# A nanobody against the strand face of a putative ferrous iron transport protein A

The surface covered by this nanobody was a patch of β-strands, with adjoining loops and helices, on putative ferrous iron transport protein A from *Bdellovibrio*. Nonpolar side chains formed much of the patch, and charged ones bordered it.

Target sequence: MNLHDMTIKSGQSVEITGFAGEDVLRERLHEMGLRVGSIITILGKAPFGGPLLIRFNTSFLALRKEEASCALVMLK

Starting nanobody: QLQLVESGGGLVQAGGSMRLSCAASGSIIGSPMGWHRQAPGKQRELVAAILDDITYYDDSVKGRFTISRDNTKNTVYLQMNSLKVEDTAVYYCARGLLGPGGEQYWGQGTQVTVSS

Folding the sequences together gives this model.
């Protein structure tokens, strides 16, 4: 599943298992510090495909739908 | 370069209230903004965050703290009610990561001390 999956709820943690999609979007995720093995907590989700607010390490960040869809994840 | 300056901290008795402000040197519209705190001997932890209409609160502060912002003043607030001794910490305003090449920016912090 990817990070945009509707079954992932606020408060849940996931692990990044890989990246997919366009090269430019994958590079954006890498530049924000996301890597295979990163543990991410979902802090909040906007309705109707809006941005996702997440935390990893001491950082918090906003991801657009397109960016979130490029991060492959599994529930912890 | 975005500059963040916190204010409003100080000494307060348990059960009291305090409002922190974080003035940004530029627009915060569309930016994820938040408050972290660091108690002595502990790691800095995210307490609350806001992105548009999304708010997040750590479980330890839910129902007692409220994050808000005024985009016309480029200011983020943290209203802290029913304060506990455990809330004693240095509170830092932060802008979170937004898009590629973004960095998380930190203020210098403001001390909140809750006495019993």

Nothing was measured in a laboratory: the structures were predicted, and each outcome reflects the model's assessment of the interface. Residues are numbered sequentially along each chain, not by an antibody scheme.

In the starting complex, the target's Phe60 lay among the binder's Pro32, His36, Leu46, Ala49, Ala94 and Gln104. The binder's CDR2 covered target Leu43 to Ala46, Pro51 and Leu53, while Leu97 in CDR3 formed backbone hydrogen bonds with target Phe60 and Ala62. Each candidate was made from, and compared with, the best design up to that point, called the parent sequence.

## I54E, L98Y and Q104W

The candidate carrying I54E, L98Y and Q104W was far less likely to bind, by the model. In the parent sequence, Ile54 had rested against target Gly44 to Ala46 and Leu53, and Leu98 had grazed target Ala62. Binder Gln104 had hydrogen-bonded to the target backbone at Thr58 and Phe60, bonds that tryptophan would struggle to reproduce. No reliable complex was predicted, however, and the effects could not be separated.

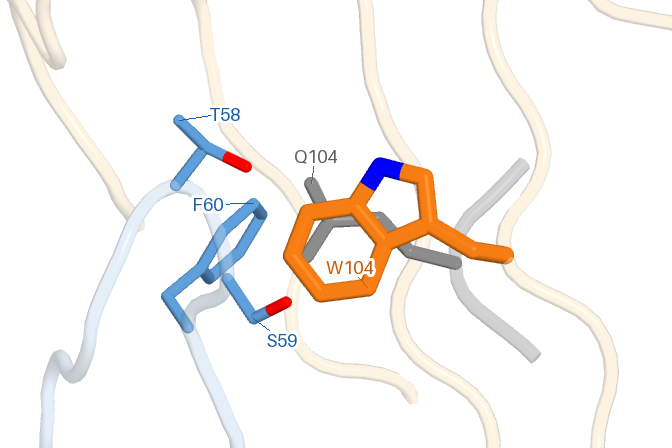
Q104W beside target Thr58, Ser59 and Phe60, with the candidate laid onto the parent's pose (old side chain gray, new orange, target residues blue). Here and below, any dashes link polar atoms that lie close in one sampled model; the text follows the consensus of the predictions, so the two can differ.

## P32F and L51W

With P32F in CDR1 and L51W in CDR2, the modelled interaction became much weaker. Binder Pro32 had fitted against target Phe60 and Ala62, and binder Leu51 against target Pro51, Leu53 and Ala62. The model could not place this candidate with confidence, perhaps because large rings overfilled an already close fit.

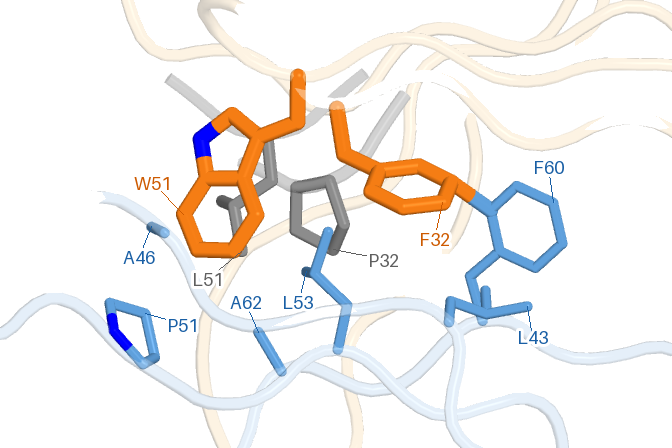
P32F and L51W near target Pro51, Leu53, Phe60 and Ala62.

## T55V, G96L and Q104L

Combining T55V, G96L and Q104L greatly weakened the modelled interaction. Binder Thr55 and Gly96 had only brushed target Leu43 and Phe60, respectively. Leucine at binder position 104 could not supply glutamine's side-chain hydrogen bonds, and at 96 it may have crowded the target's ring. Without a dependable pose, neither explanation could be confirmed.

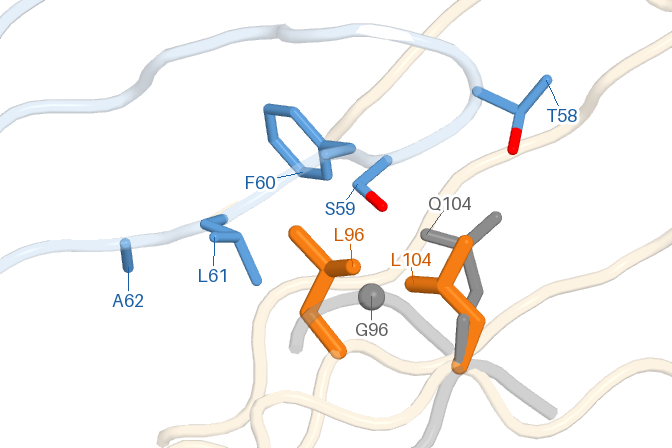
G96L and Q104L along the target segment from Thr58 to Ala62.

## Y56W

The CDR2 change Y56W made the nanobody more likely to bind, by the model, and was carried forward. Tyrosine had touched target Leu43 and hydrogen-bonded to target Arg55; tryptophan lay against both. Its broader ring may have offset the lost bond, since indole suits both aliphatic carbon and arginine's flat, charged end. Elsewhere, binder Leu97 gained contact with target Ser59 but lost its backbone bond to target Ala62.

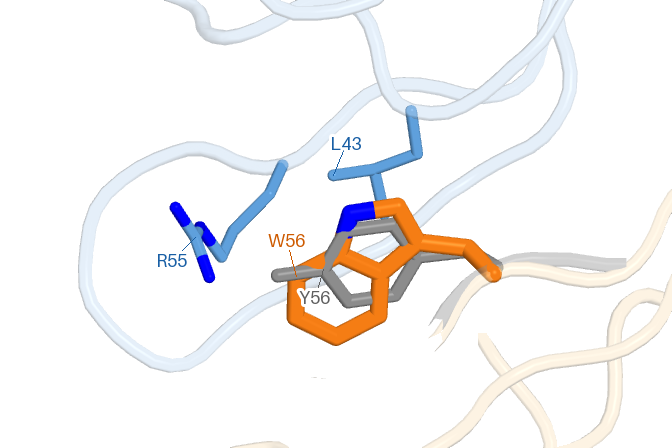
Y56W beside target Leu43 and Arg55.

## L51F and W56G

The modelled interaction weakened when L51F was paired with W56G. Binder Phe51 still met target Pro51 and Ala62 but no longer Leu53. Binder Gly56, lacking a side chain, gave up the packing against target Leu43 and Arg55. Framework Leu46 picked up contacts with those residues, and binder Ala49 with target Leu53, but these apparently did not compensate.

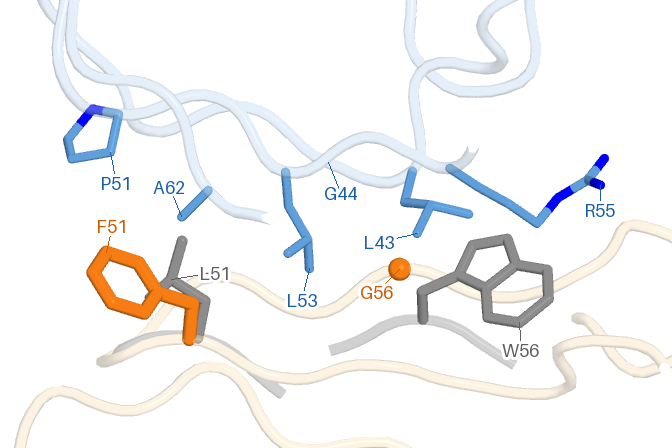
L51F and W56G near target Leu43, Pro51, Leu53, Arg55 and Ala62.

## L98I and G99S

Together, L98I and G99S in CDR3 strengthened the modelled interaction, and both entered the parent sequence. The old residues had scarcely engaged the target. Now binder Ile98 lay against target Ala62, while binder Ser99 met target Arg28 and Met32 and made a backbone hydrogen bond to target Arg64. Binder Leu97 also recovered its bond to target Ala62. The pair seemed to seat the loop better, though neither change was tested alone.

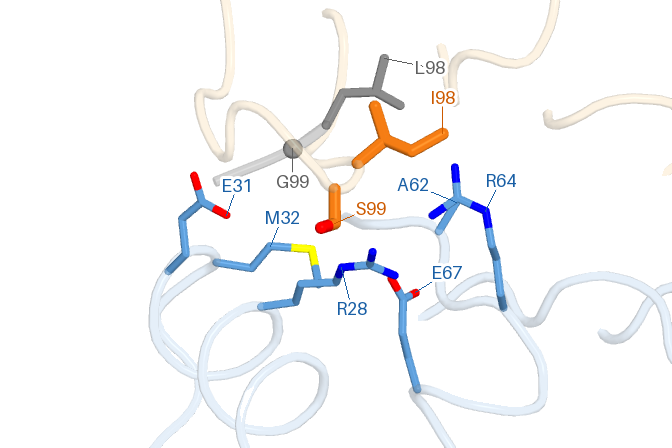
L98I and G99S among target Arg28, Met32, Ala62, Arg64 and Glu67.

## W56Y

The reversion W56Y left the modelled interaction about the same, so Trp56 stayed. Tyrosine kept contact with target Leu43 and again hydrogen-bonded to target Arg55. Tryptophan's earlier advantage thus appeared to depend on context: with the revised CDR3, either ring served.

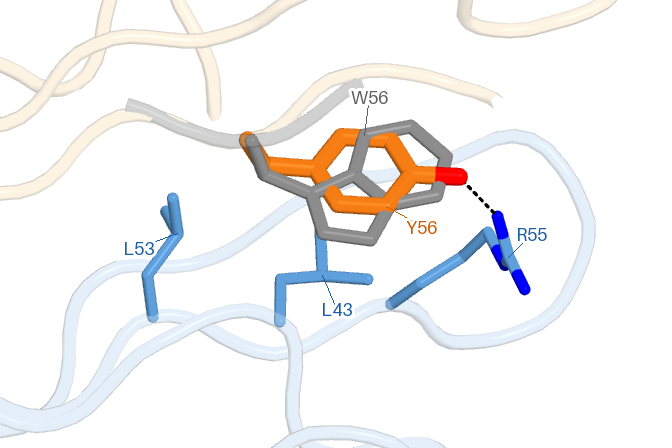
W56Y beside target Leu43, Leu53 and Arg55.

## I54E

On its own, I54E made binding far less likely, by the model. Glutamate retained contact with target Lys45 and Ala46 but lost isoleucine's contacts with target Gly44 and Leu53. A nearby lysine might seem to invite an acid, yet no salt bridge appeared. The probable cost was placing a charge where nonpolar packing had been, which may also have hurt the first candidate.

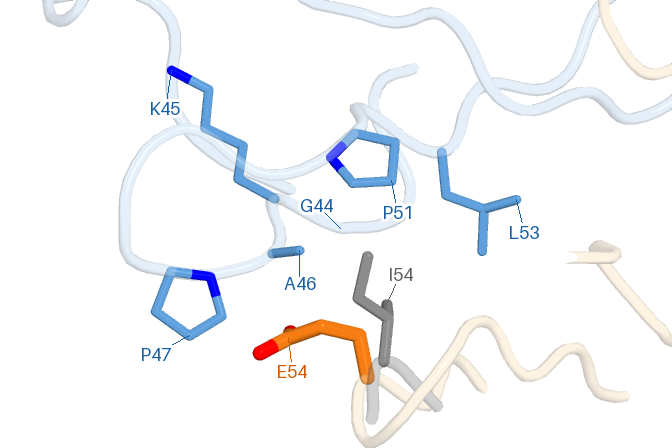
I54E near target Gly44, Lys45, Ala46 and Leu53.

## G34K and A49I

Introducing G34K and A49I left a much weaker modelled interaction. Binder Gly34 had lain at the fringe of target Phe60, with binder Ala49 directly against it. No trustworthy arrangement emerged for the candidate. The small residues probably left room for the target's ring that lysine and isoleucine would take away.

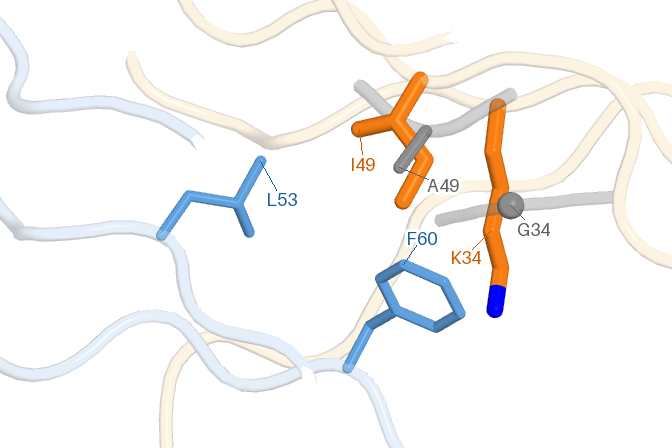
G34K and A49I beside target Leu53 and Phe60.

## I54V and G101Y

The candidate with I54V and G101Y was about as likely to bind as the parent sequence, by the model, and was not kept. Binder Val54 held target Gly44 and Ala46 while releasing Lys45 and Leu53. Binder position 101 traded a glancing contact with target Glu31 for one with Met32. Since valine also lost target Leu53, glutamate's penalty more plausibly came from its charge than from that missing contact.

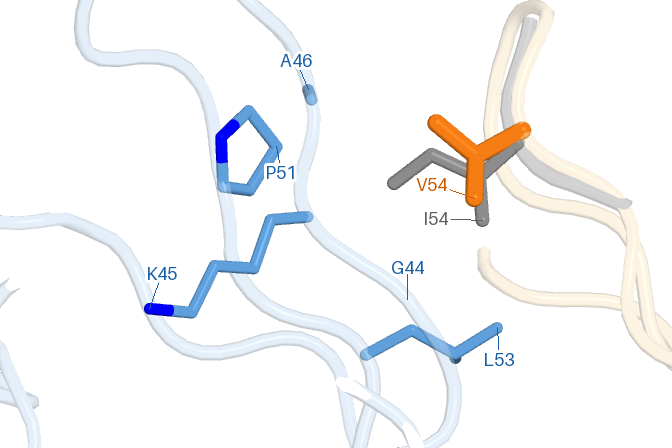
I54V near target Gly44, Lys45, Ala46 and Leu53.

## D52Y, D53S and G101D

With D52Y, D53S and G101D, the modelled interaction grew stronger, and this candidate became the parent sequence. Binder Asp52 had hardly reached target Pro51, whereas Tyr52 settled against it, as aromatic rings often do with proline. Binder Ser53 and Asp101 made no lasting target contact. The tyrosine offered the most visible explanation, but removing negative charge from CDR2 could also have contributed.

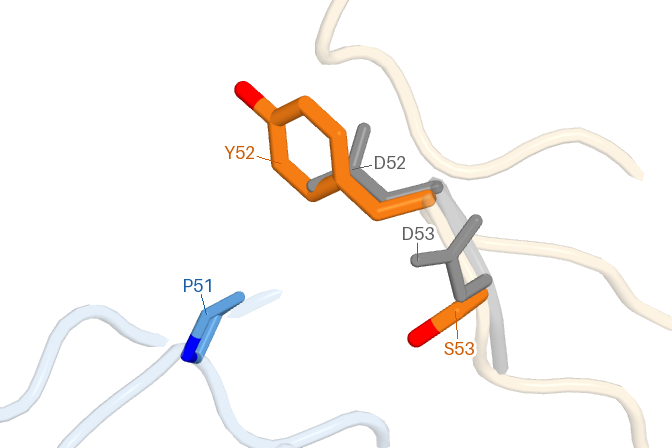
D52Y and D53S near target Pro51.

## P32S, G34D and R95N

By the model, P32S, G34D and R95N made the nanobody far less likely to bind. Binder Pro32 had contacted target Phe60 and Ala62, while binder Gly34 and Arg95 had skimmed the same phenylalanine. The candidate's placement was uncertain; losing proline's nonpolar surface and adding a carboxylate may have made the ring's surroundings too polar.

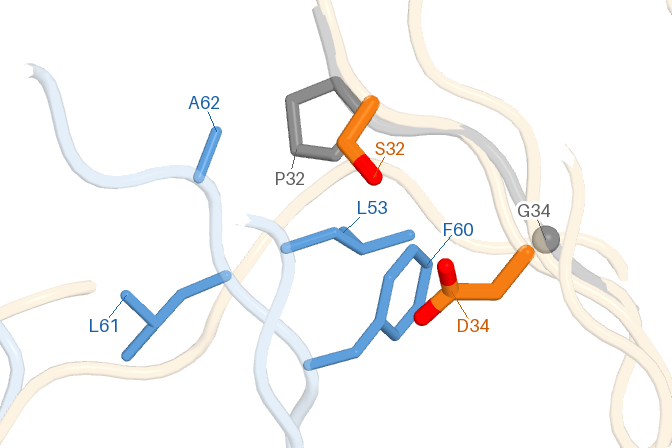
P32S and G34D laid onto the parent's pose, with target Leu53, Phe60, Leu61 and Ala62.

## P100I

The CDR3 change P100I weakened the modelled interaction. Binder Pro100 had touched target Arg28 in the starting design, but by now had no persistent contact, and isoleucine made none either. Nevertheless, binder Ile98 lost target Ala62, and binder Ser99 lost its backbone bond to target Arg64. Proline's rigidity had probably helped hold those neighbors in place.

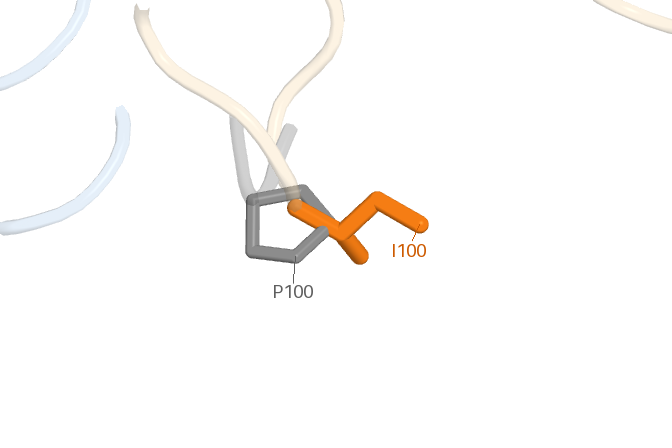
P100I in the binder, with no target residue near enough to be drawn.

## R95I and S99N

A candidate bearing R95I and S99N was less likely to bind, by the model. Binder position 95 remained marginal to target Phe60. In the parent sequence, Ser99 had hydrogen-bonded to target Arg28, Glu67 and Arg64 and touched Met32, whereas asparagine held none of them. Binder Leu97 also lost target Met32. Loosening of this edge was a plausible cause, although R95I may have shared responsibility.

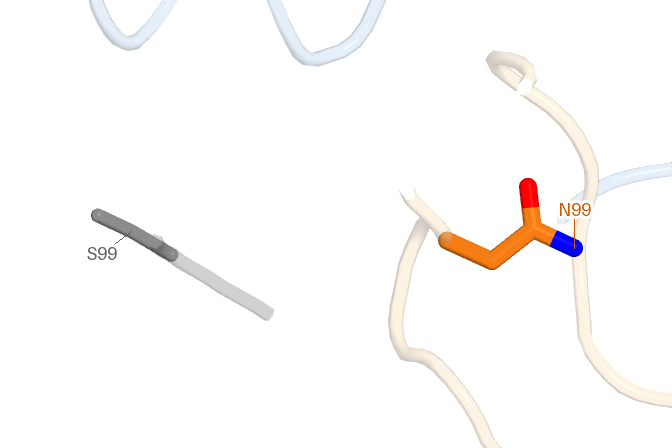
S99N with the parent binder laid onto the candidate's pose and no target residue near enough to be drawn.

## L97I and S99M

After L97I and S99M, the modelled interaction was essentially unchanged, and the parent sequence was retained. Binder Ile97 lost target Phe56 but preserved the contacts with target Met32 and Leu61 and the backbone pairing. Binder Met99 lacked serine's bonds to target Arg28 and Glu67, yet lay against target Arg28, Glu31 and Met32 and kept the backbone bond to Arg64. Added packing may have balanced the lost polar contacts.

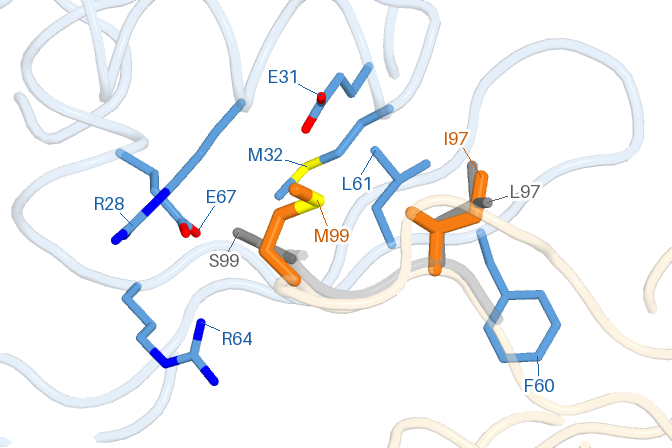
L97I and S99M among target Arg28, Glu31, Met32, Leu61 and Arg64.

## P32I, L51M and Y52V

The changes P32I, L51M and Y52V sharply weakened the modelled interaction. Between them, the original residues had covered target Pro51, Leu53, Phe60 and Ala62, and the model found no convincing fit for their replacements. All the new side chains were nonpolar, suggesting that shape mattered here as well as hydrophobicity.

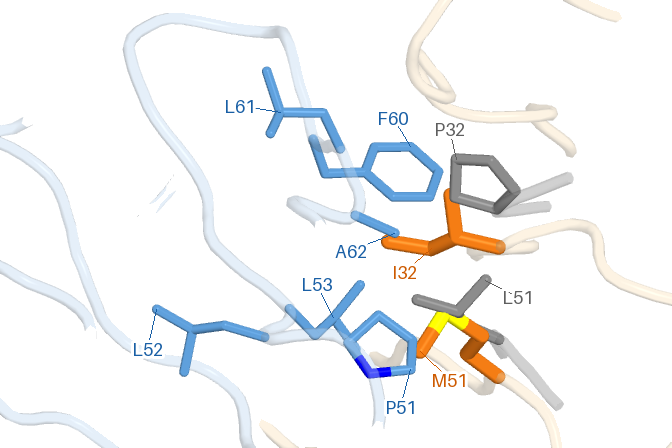
P32I and L51M near target Pro51, Leu53, Phe60 and Ala62.

## The resulting design and the target's preferences

The best design carried D52Y, D53S, Y56W, L98I, G99S and G101D, and was far more likely to bind than the starting nanobody, by the model.

Final sequence: QLQLVESGGGLVQAGGSMRLSCAASGSIIGSPMGWHRQAPGKQRELVAAILYSITWYDDSVKGRFTISRDNTKNTVYLQMNSLKVEDTAVYYCARGLISPDGEQYWGQGTQVTVSS

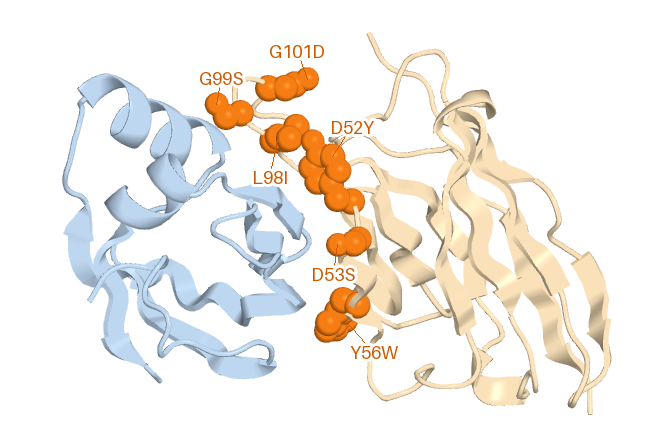
The whole final complex, with the target pale blue, the binder pale orange and side chains that differ from the start as orange spheres.

The predictions favored a close enclosure of target Phe60, with binder Pro32, small residues at 34, 49 and 96, and His36 and Gln104 bonding to the neighboring target backbone. Candidates that added bulk or charge there, or replaced Pro32 or Gln104, fared badly, although each carried several changes.

In CDR2, they favored Leu51, a branched nonpolar residue at 54, tryptophan or tyrosine at 56 and, less certainly, Tyr52 against target Pro51. Glutamate at binder position 54 was the clearest single choice to avoid.

In CDR3, they favored preserving the backbone bonds to target Phe60, Ala62 and Arg64. Leucine or isoleucine at binder position 97, isoleucine at 98 and serine or methionine at 99 suited that arrangement, and Pro100 was worth keeping even without a steady contact of its own.